Fitting a nanobody to glucose-inhibited division protein B

A site that mixes aromatic rings with charged side chains sets a binder two tasks: cover the greasy surfaces, and leave the charges either paired or exposed to water. This is the problem on our target, glucose-inhibited division protein B from Gammaproteobacteria, whose sequence here may be a single domain. All structures and binding outcomes below come from computer prediction, not from experiment.

Target sequence: MKPLLAAALCTLLLTACGTNSGVVTLETLVDMQNEYHGERVATRGVVRTFEKPRHYWIEDDKLNRVALQPEDQLPALVGRTVRVVGTFSYTPSTGRIITIEQMELEL

Starting nanobody: QVQLQESGGGLVQAGGSLRLSCAASGGSGDIALMAWFRQAPGKAREFAAGIVSIGGATDYEDSVKGRFTISRDNAKNTMYLQMNSLKPEDTAVYYCAANTRYDIPRVDEQEGIQYWGKGTQVTVSS

Residues are numbered sequentially along each chain, not by an antibody scheme. The target's strands display the rings of Phe50, His55 and Trp57 and the positive charges of Arg65 and Arg96, while a loop adds Lys52 and Pro53. The nanobody meets them mainly with its binding loops, CDR1, CDR2 and CDR3. Every mutation is in the nanobody, and each design is built on and compared with the working design, the best so far.

Q: What does Gly55Asp/Asp59Glu, in CDR2, do to the starting design?

A: Predicted binding is much weaker, and the nanobody can no longer be placed reliably. The backbone of binder Gly55 normally hydrogen-bonds to target Gln69 and Thr94, while binder Asp59 forms a salt bridge with target Lys52. A side chain at 55 may crowd that close approach, or the longer glutamate may misplace its charge.

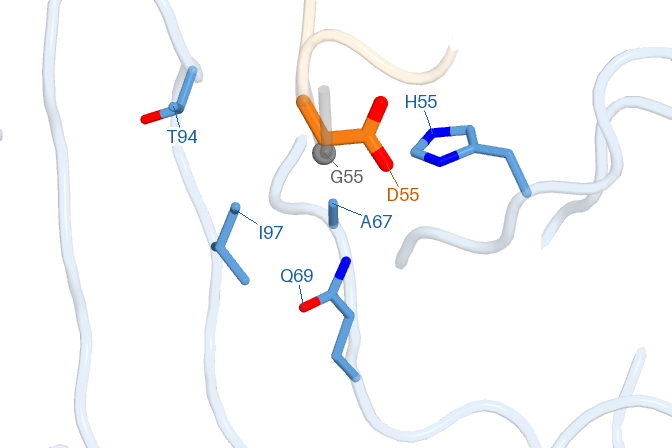
Gly55Asp near target Gln69 and Thr94, with the old side chain in gray, the new one in orange and target residues in blue. Each close-up shows one of several predicted models, with close polar atoms joined by dashes; only those that persist from model to model count as bonds in the text.

Q: How does Asp59Thr/Val107Pro, spanning CDR2 and CDR3, fare?

A: It ranks far worse, with no dependable structure of the complex. Threonine cannot supply the charge that pairs with target Lys52. Proline replaces a valine resting on target Phe50 and restricts the backbone. Either change could be responsible.

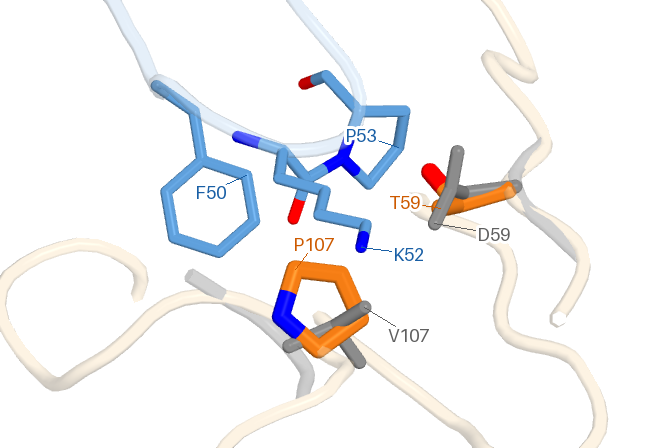
Asp59Thr/Val107Pro overlaid on the earlier pose, with target Phe50, Lys52 and Pro53.

Q: What follows from Gly56Leu/Ala57Pro in CDR2?

A: The predicted effect is strongly negative, leaving the binding geometry uncertain. In the working design, binder Gly56 only grazes target Thr94, and binder Ala57 lies against target Pro53 and His55. Added bulk and stiffness may distort the loop, though their effects cannot be separated.

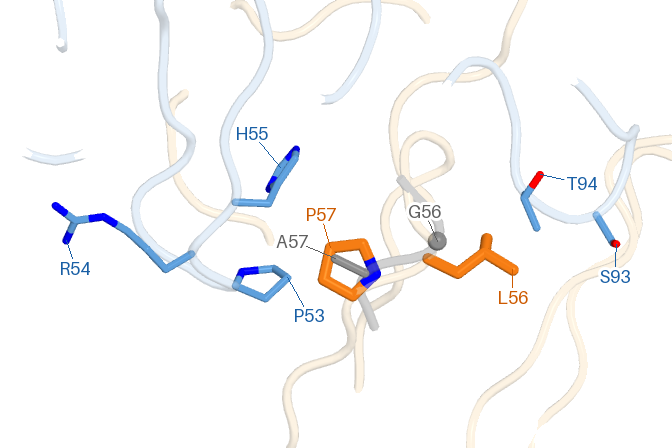
Gly56Leu/Ala57Pro with target Pro53, His55 and Thr94.

Q: What happens with Ile54Thr alone, in CDR2?

A: This is a far poorer predicted binder. Binder Ile54 nestles among target Trp57, Arg65, Val66, Ala67, Gly95 and Arg96, whereas threonine yields no convincing fit. It keeps the branched shape but is smaller and carries a hydroxyl, so the pocket probably needs more hydrocarbon.

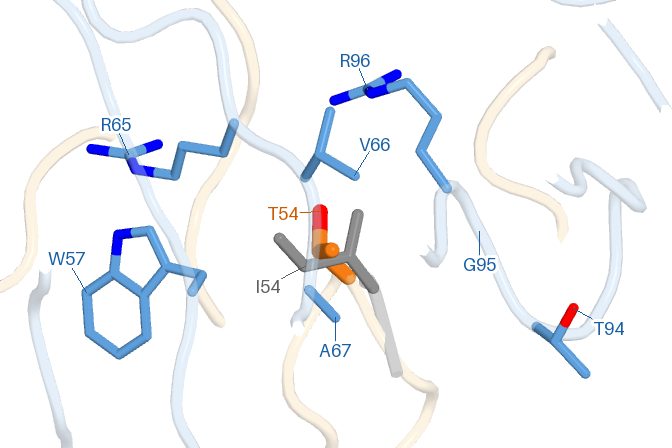
Ile54Thr among target Trp57, Arg65, Val66, Ala67 and Arg96.

Q: How does Ala32Leu/Ile104Thr, in CDR1 and CDR3, compare?

A: It ranks better and becomes the working design. Alanine at 32 hardly reaches target Arg65, but leucine presses against Arg65, Phe50 and Trp57. Position 104 skims target Phe50 before and after. Elsewhere, CDR3 gains a backbone hydrogen bond and packing with target Lys52 and a salt bridge with target Glu51, while binder Tyr102 lets go of target His55. Leucine covering the aromatic rings is a plausible cause, but neither mutation is tested alone.

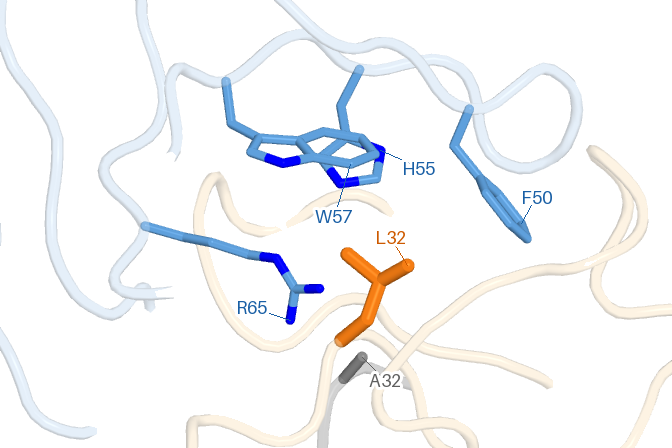
Ala32Leu with target Phe50, Trp57 and Arg65.

Q: What does Ile54Val do in CDR2?

A: Predicted binding is far weaker, and no reliable complex emerges. Valine is nonpolar and just one carbon smaller than the isoleucine lodged beside target Trp57 and Ala67. Together with the threonine result, this suggests that the pocket must be filled and that greasiness alone is not enough.

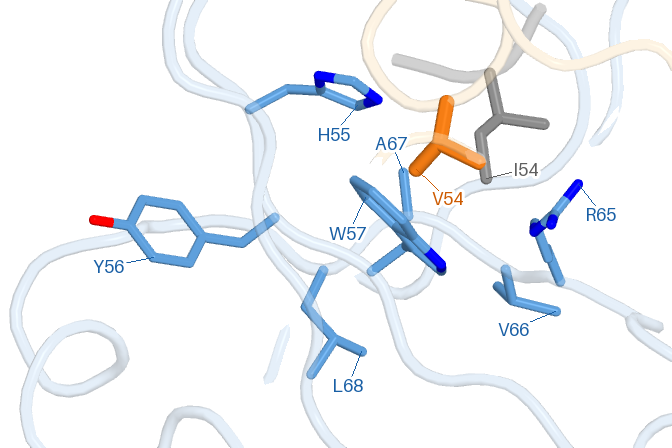
Ile54Val overlaid on the earlier pose, with target Trp57, Arg65, Val66 and Ala67.

Q: What is the effect of Asp30Gly in CDR1?

A: The design ranks much worse, and its placement is doubtful. Binder Asp30 makes a salt bridge with target Arg96 and a backbone hydrogen bond to target Arg65. Glycine removes the charge and may also loosen the loop.

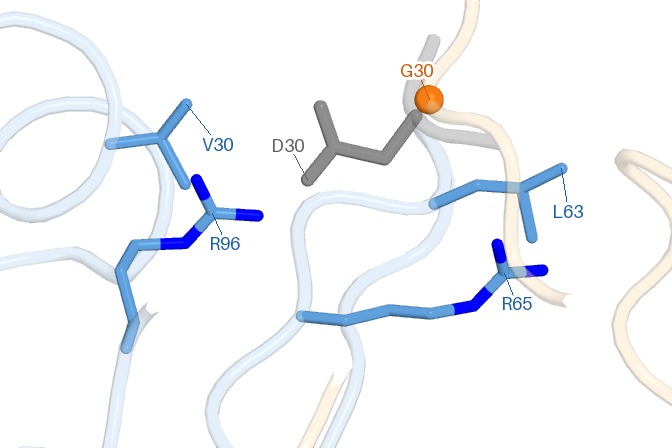
Asp30Gly overlaid on the earlier pose, with target Arg65 and Arg96.

Q: How does Ser53Thr in CDR2 turn out?

A: It is a poorer predicted binder. Both side chains make only glancing contact with target Thr94 and Gly95, but the neighbouring binder Ile54 loses its packing against target Gly95 and Arg96. The extra methyl group may nudge the loop and partly unseat that isoleucine.

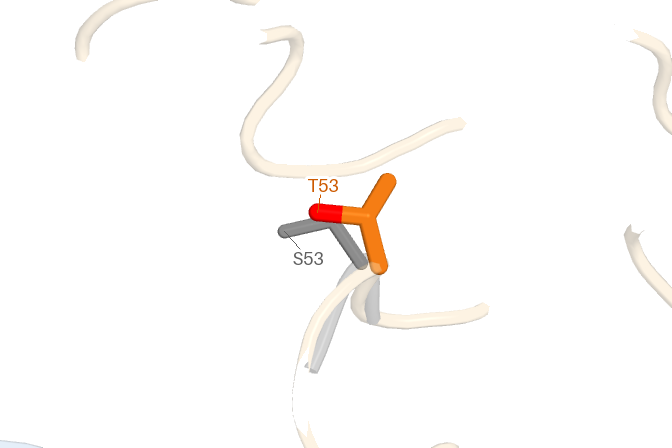
A close view of Ser53Thr in the nanobody.

Q: What comes of Thr58Glu/Thr100Lys, in CDR2 and CDR3?

A: The predicted effect is positive, and both mutations are carried forward. Position 58 still just brushes target Pro53, and position 100 keeps its backbone hydrogen bond to target Arg65. The backbone of binder Ile54 gains a hydrogen bond to target His55, so the benefit may be indirect. The mutated residues' own contacts do not explain it.

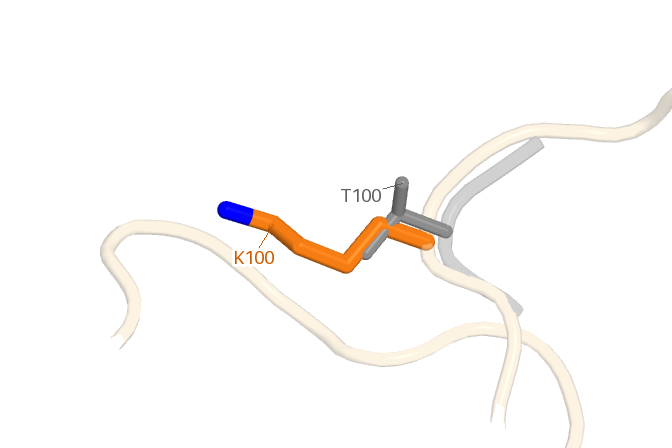
A close view of Thr100Lys in the nanobody.

Q: Where does Asp30Glu in CDR1 rank?

A: It ranks about level, so the working design keeps aspartate. Glutamate preserves the salt bridge with target Arg96, although binder Ile54 slips off target Gly95. Charge seems to matter more here than exact length.

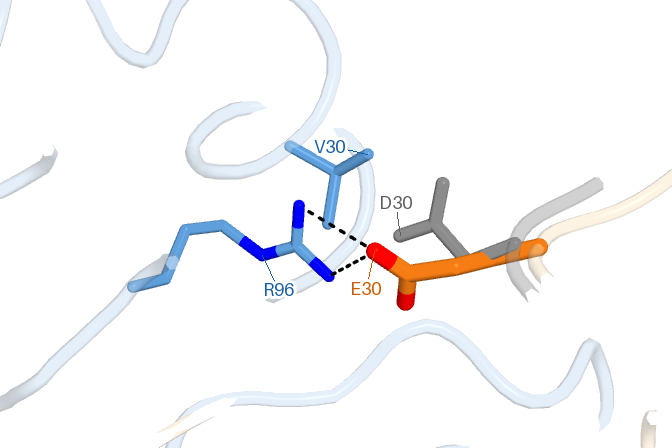
Asp30Glu with target Val30 and Arg96.

Q: What happens with Gly55Ser in CDR2?

A: Predicted binding is much weaker, with no trustworthy arrangement of the two proteins. This time the change at 55 stands alone. Glycine probably permits a backbone shape, or a closeness to target Gln69 and Thr94, that even a small side chain prevents.

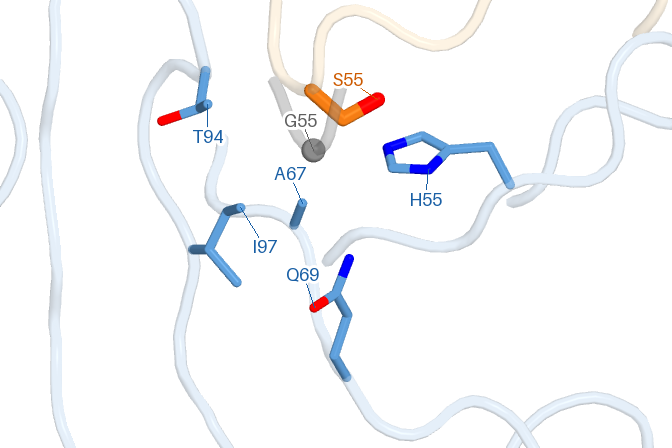
Gly55Ser with target Ala67, Gln69 and Thr94.

Q: How does Leu32Trp/Ile54Glu, in CDR1 and CDR2, fare?

A: It ranks far worse and cannot be positioned with confidence. Both original side chains lie against target Trp57 and Arg65. Glutamate would bury a charge where isoleucine fits, and tryptophan may be too large. Since milder changes at 54 are already very costly, this says little about tryptophan at 32.

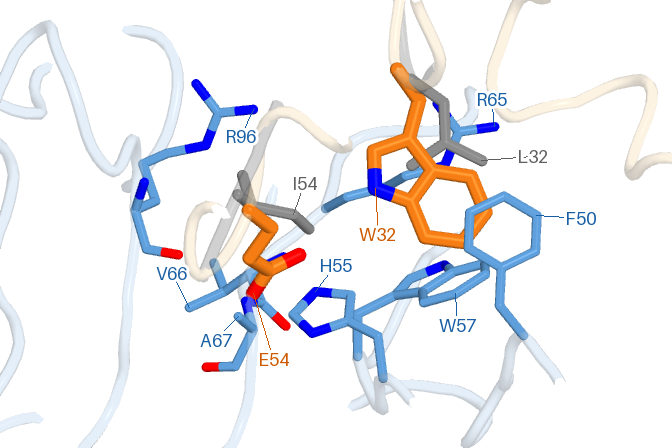
Leu32Trp/Ile54Glu overlaid on the earlier pose, with target Phe50, Trp57 and Arg65.

Q: What does Val52Tyr do in CDR2?

A: The predicted effect is sharply negative, and the complex becomes uncertain. Binder Val52 fits against target Phe50, Pro53 and His55. Tyrosine can pair well with other rings, but there is probably no room for it here.

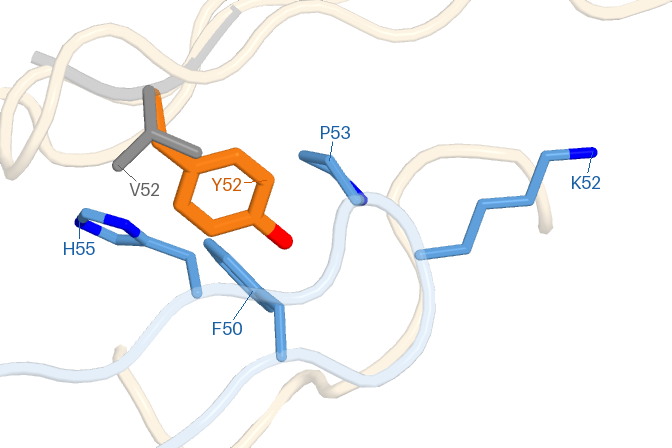
Val52Tyr overlaid on the earlier pose, with target Phe50, Pro53 and His55.

Q: What follows from Asp30Leu/Leu32Phe in CDR1?

A: Predicted binding is weaker. Leucine at 30 gives up the salt bridge with target Arg96 and finds no lasting contact. Phenylalanine at 32 retains target Trp57 and Arg65 but loses Phe50. Either loss could matter. The drop is smaller than for Asp30Gly, which hints that glycine costs more than the charge alone.

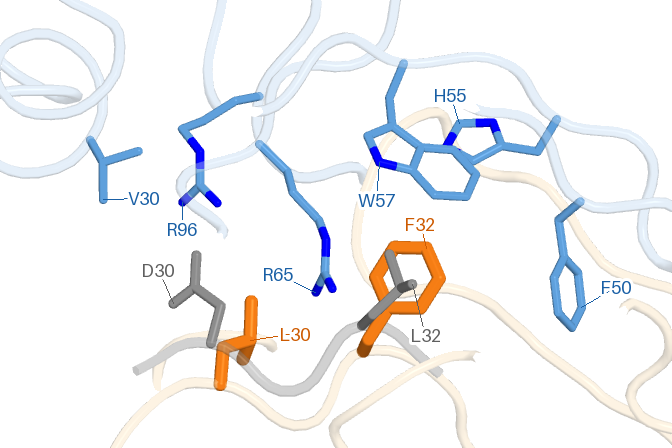
Asp30Leu/Leu32Phe with target Phe50, Trp57, Arg65 and Arg96.

Q: How does Leu33Arg/Tyr102Arg, in CDR1 and CDR3, compare?

A: It is a much poorer predicted binder, without a credible bound structure. In the working design, binder Leu33 touches target Phe50, and binder Tyr102 leans on target Arg48, Phe50 and Trp57. The mutations bring positive charges to an aromatic patch already bordered by arginines, so repulsion or lost packing may be to blame.

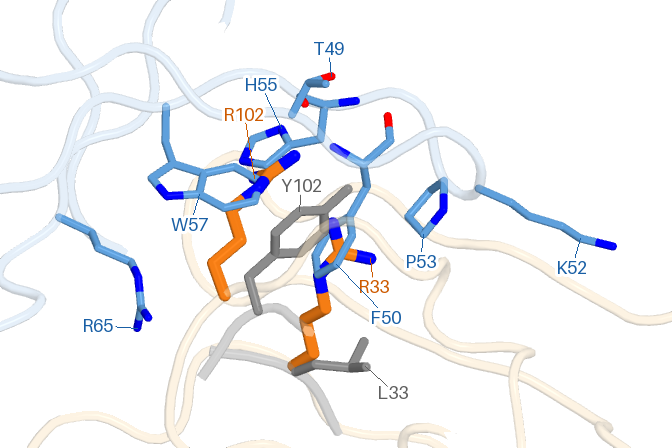
Leu33Arg/Tyr102Arg overlaid on the earlier pose, with target Phe50, Trp57 and Arg65.

Q: What is the effect of Arg101Val/Val107Ser in CDR3?

A: Predicted binding is essentially unchanged, and the pair is not kept. Position 101 stays at the fringe of target Leu63 and Arg65. Serine at 107 trades packing on target Lys52 and Pro53 for Phe50, keeps the backbone hydrogen bond with Lys52, and also bonds to that backbone through its hydroxyl. Meanwhile binder Leu32 loses target Phe50, and CDR2 loses contacts with target His55. Gains and losses may cancel.

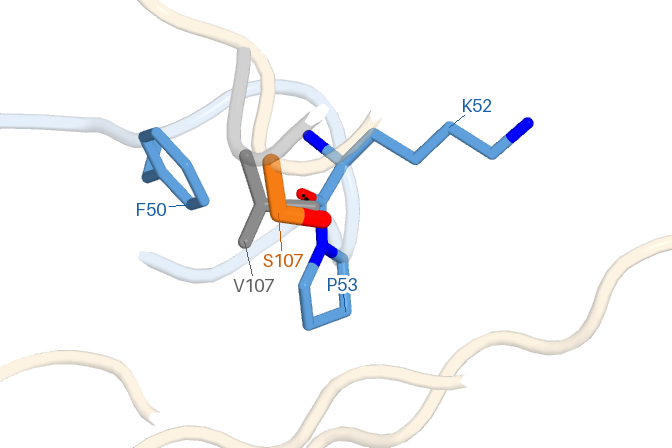
Val107Ser with target Phe50, Lys52 and Pro53.

Q: What comes of Gly55Thr/Gly56Arg in CDR2?

A: It ranks far worse, and the nanobody finds no settled position. Binder Gly55 makes the backbone hydrogen bonds to target Gln69 and Thr94, while binder Gly56 scarcely meets Thr94. Threonine at 55 probably hinders that approach, as serine and aspartate appear to, though the bulky arginine may add to the cost.

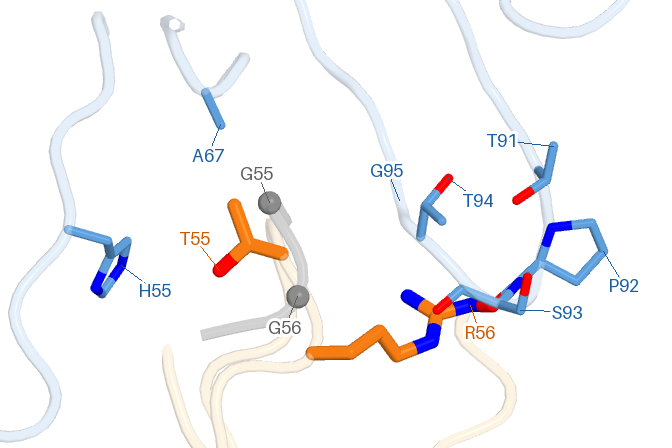
Gly55Thr/Gly56Arg with target His55, Ala67 and Thr94.

Q: How does Asn99Ala in CDR3 turn out?

A: Predicted binding is stronger, and the mutation joins the working design. Neither residue has a persistent contact with the target, so the effect probably comes from the loops resettling. Binder Asp30 gains a salt bridge with target Arg65, and binder Pro105 and Val107 gain packing against target Glu51 and Phe50, respectively. In exchange, binder Leu33 leaves target Phe50, and binder Val52 and Ala57 leave target Pro53.

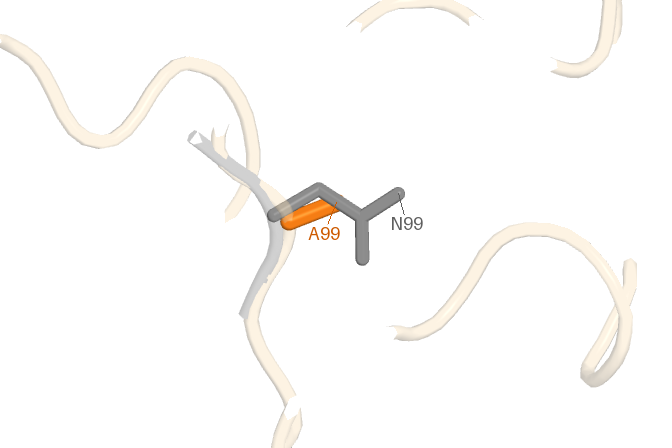
A close view of Asn99Ala in the nanobody.

The best design overall carries Ala32Leu/Thr58Glu/Asn99Ala/Thr100Lys/Ile104Thr. It ranks far better than the starting nanobody, and its interface is predicted with confidence.

Final nanobody: QVQLQESGGGLVQAGGSLRLSCAASGGSGDILLMAWFRQAPGKAREFAAGIVSIGGAEDYEDSVKGRFTISRDNAKNTMYLQMNSLKPEDTAVYYCAAAKRYDTPRVDEQEGIQYWGKGTQVTVSS

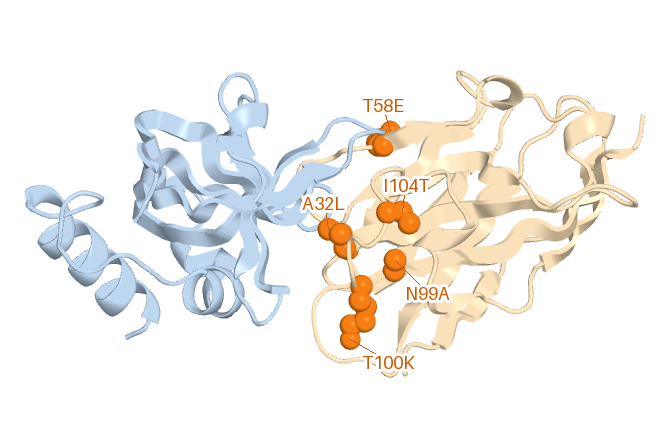
The whole final complex, with the target in pale blue, the nanobody in pale orange and the side chains that differ from the start as orange spheres.

For this target, the predictions favor a closely fitted CDR2. Binder Ile54 fills the pocket beside target Trp57 and Ala67, binder Gly55 brings its backbone up to target Gln69 and Thr94, and the compact binder Val52 sits against target Phe50 and His55. In CDR1 they favor an acidic side chain at 30, aspartate or glutamate, facing target Arg96. Leucine at 32 covers target Phe50 and Trp57, although its benefit is seen only as part of a pair. Target Lys52 is held by salt bridges from binder Asp59 and Asp108 and by hydrogen bonds from the CDR3 backbone, and alanine is preferred to asparagine at binder position 99 despite having no lasting contact of its own.

The predictions argue against a smaller or polar residue at binder position 54, any side chain at 55, a large ring at 52, extra bulk at 53, and losing the negative charge at 30. On the weaker evidence of paired mutations, they also discourage prolines at 57 and 107, removing the acid at 59, and arginines facing the target's aromatic patch.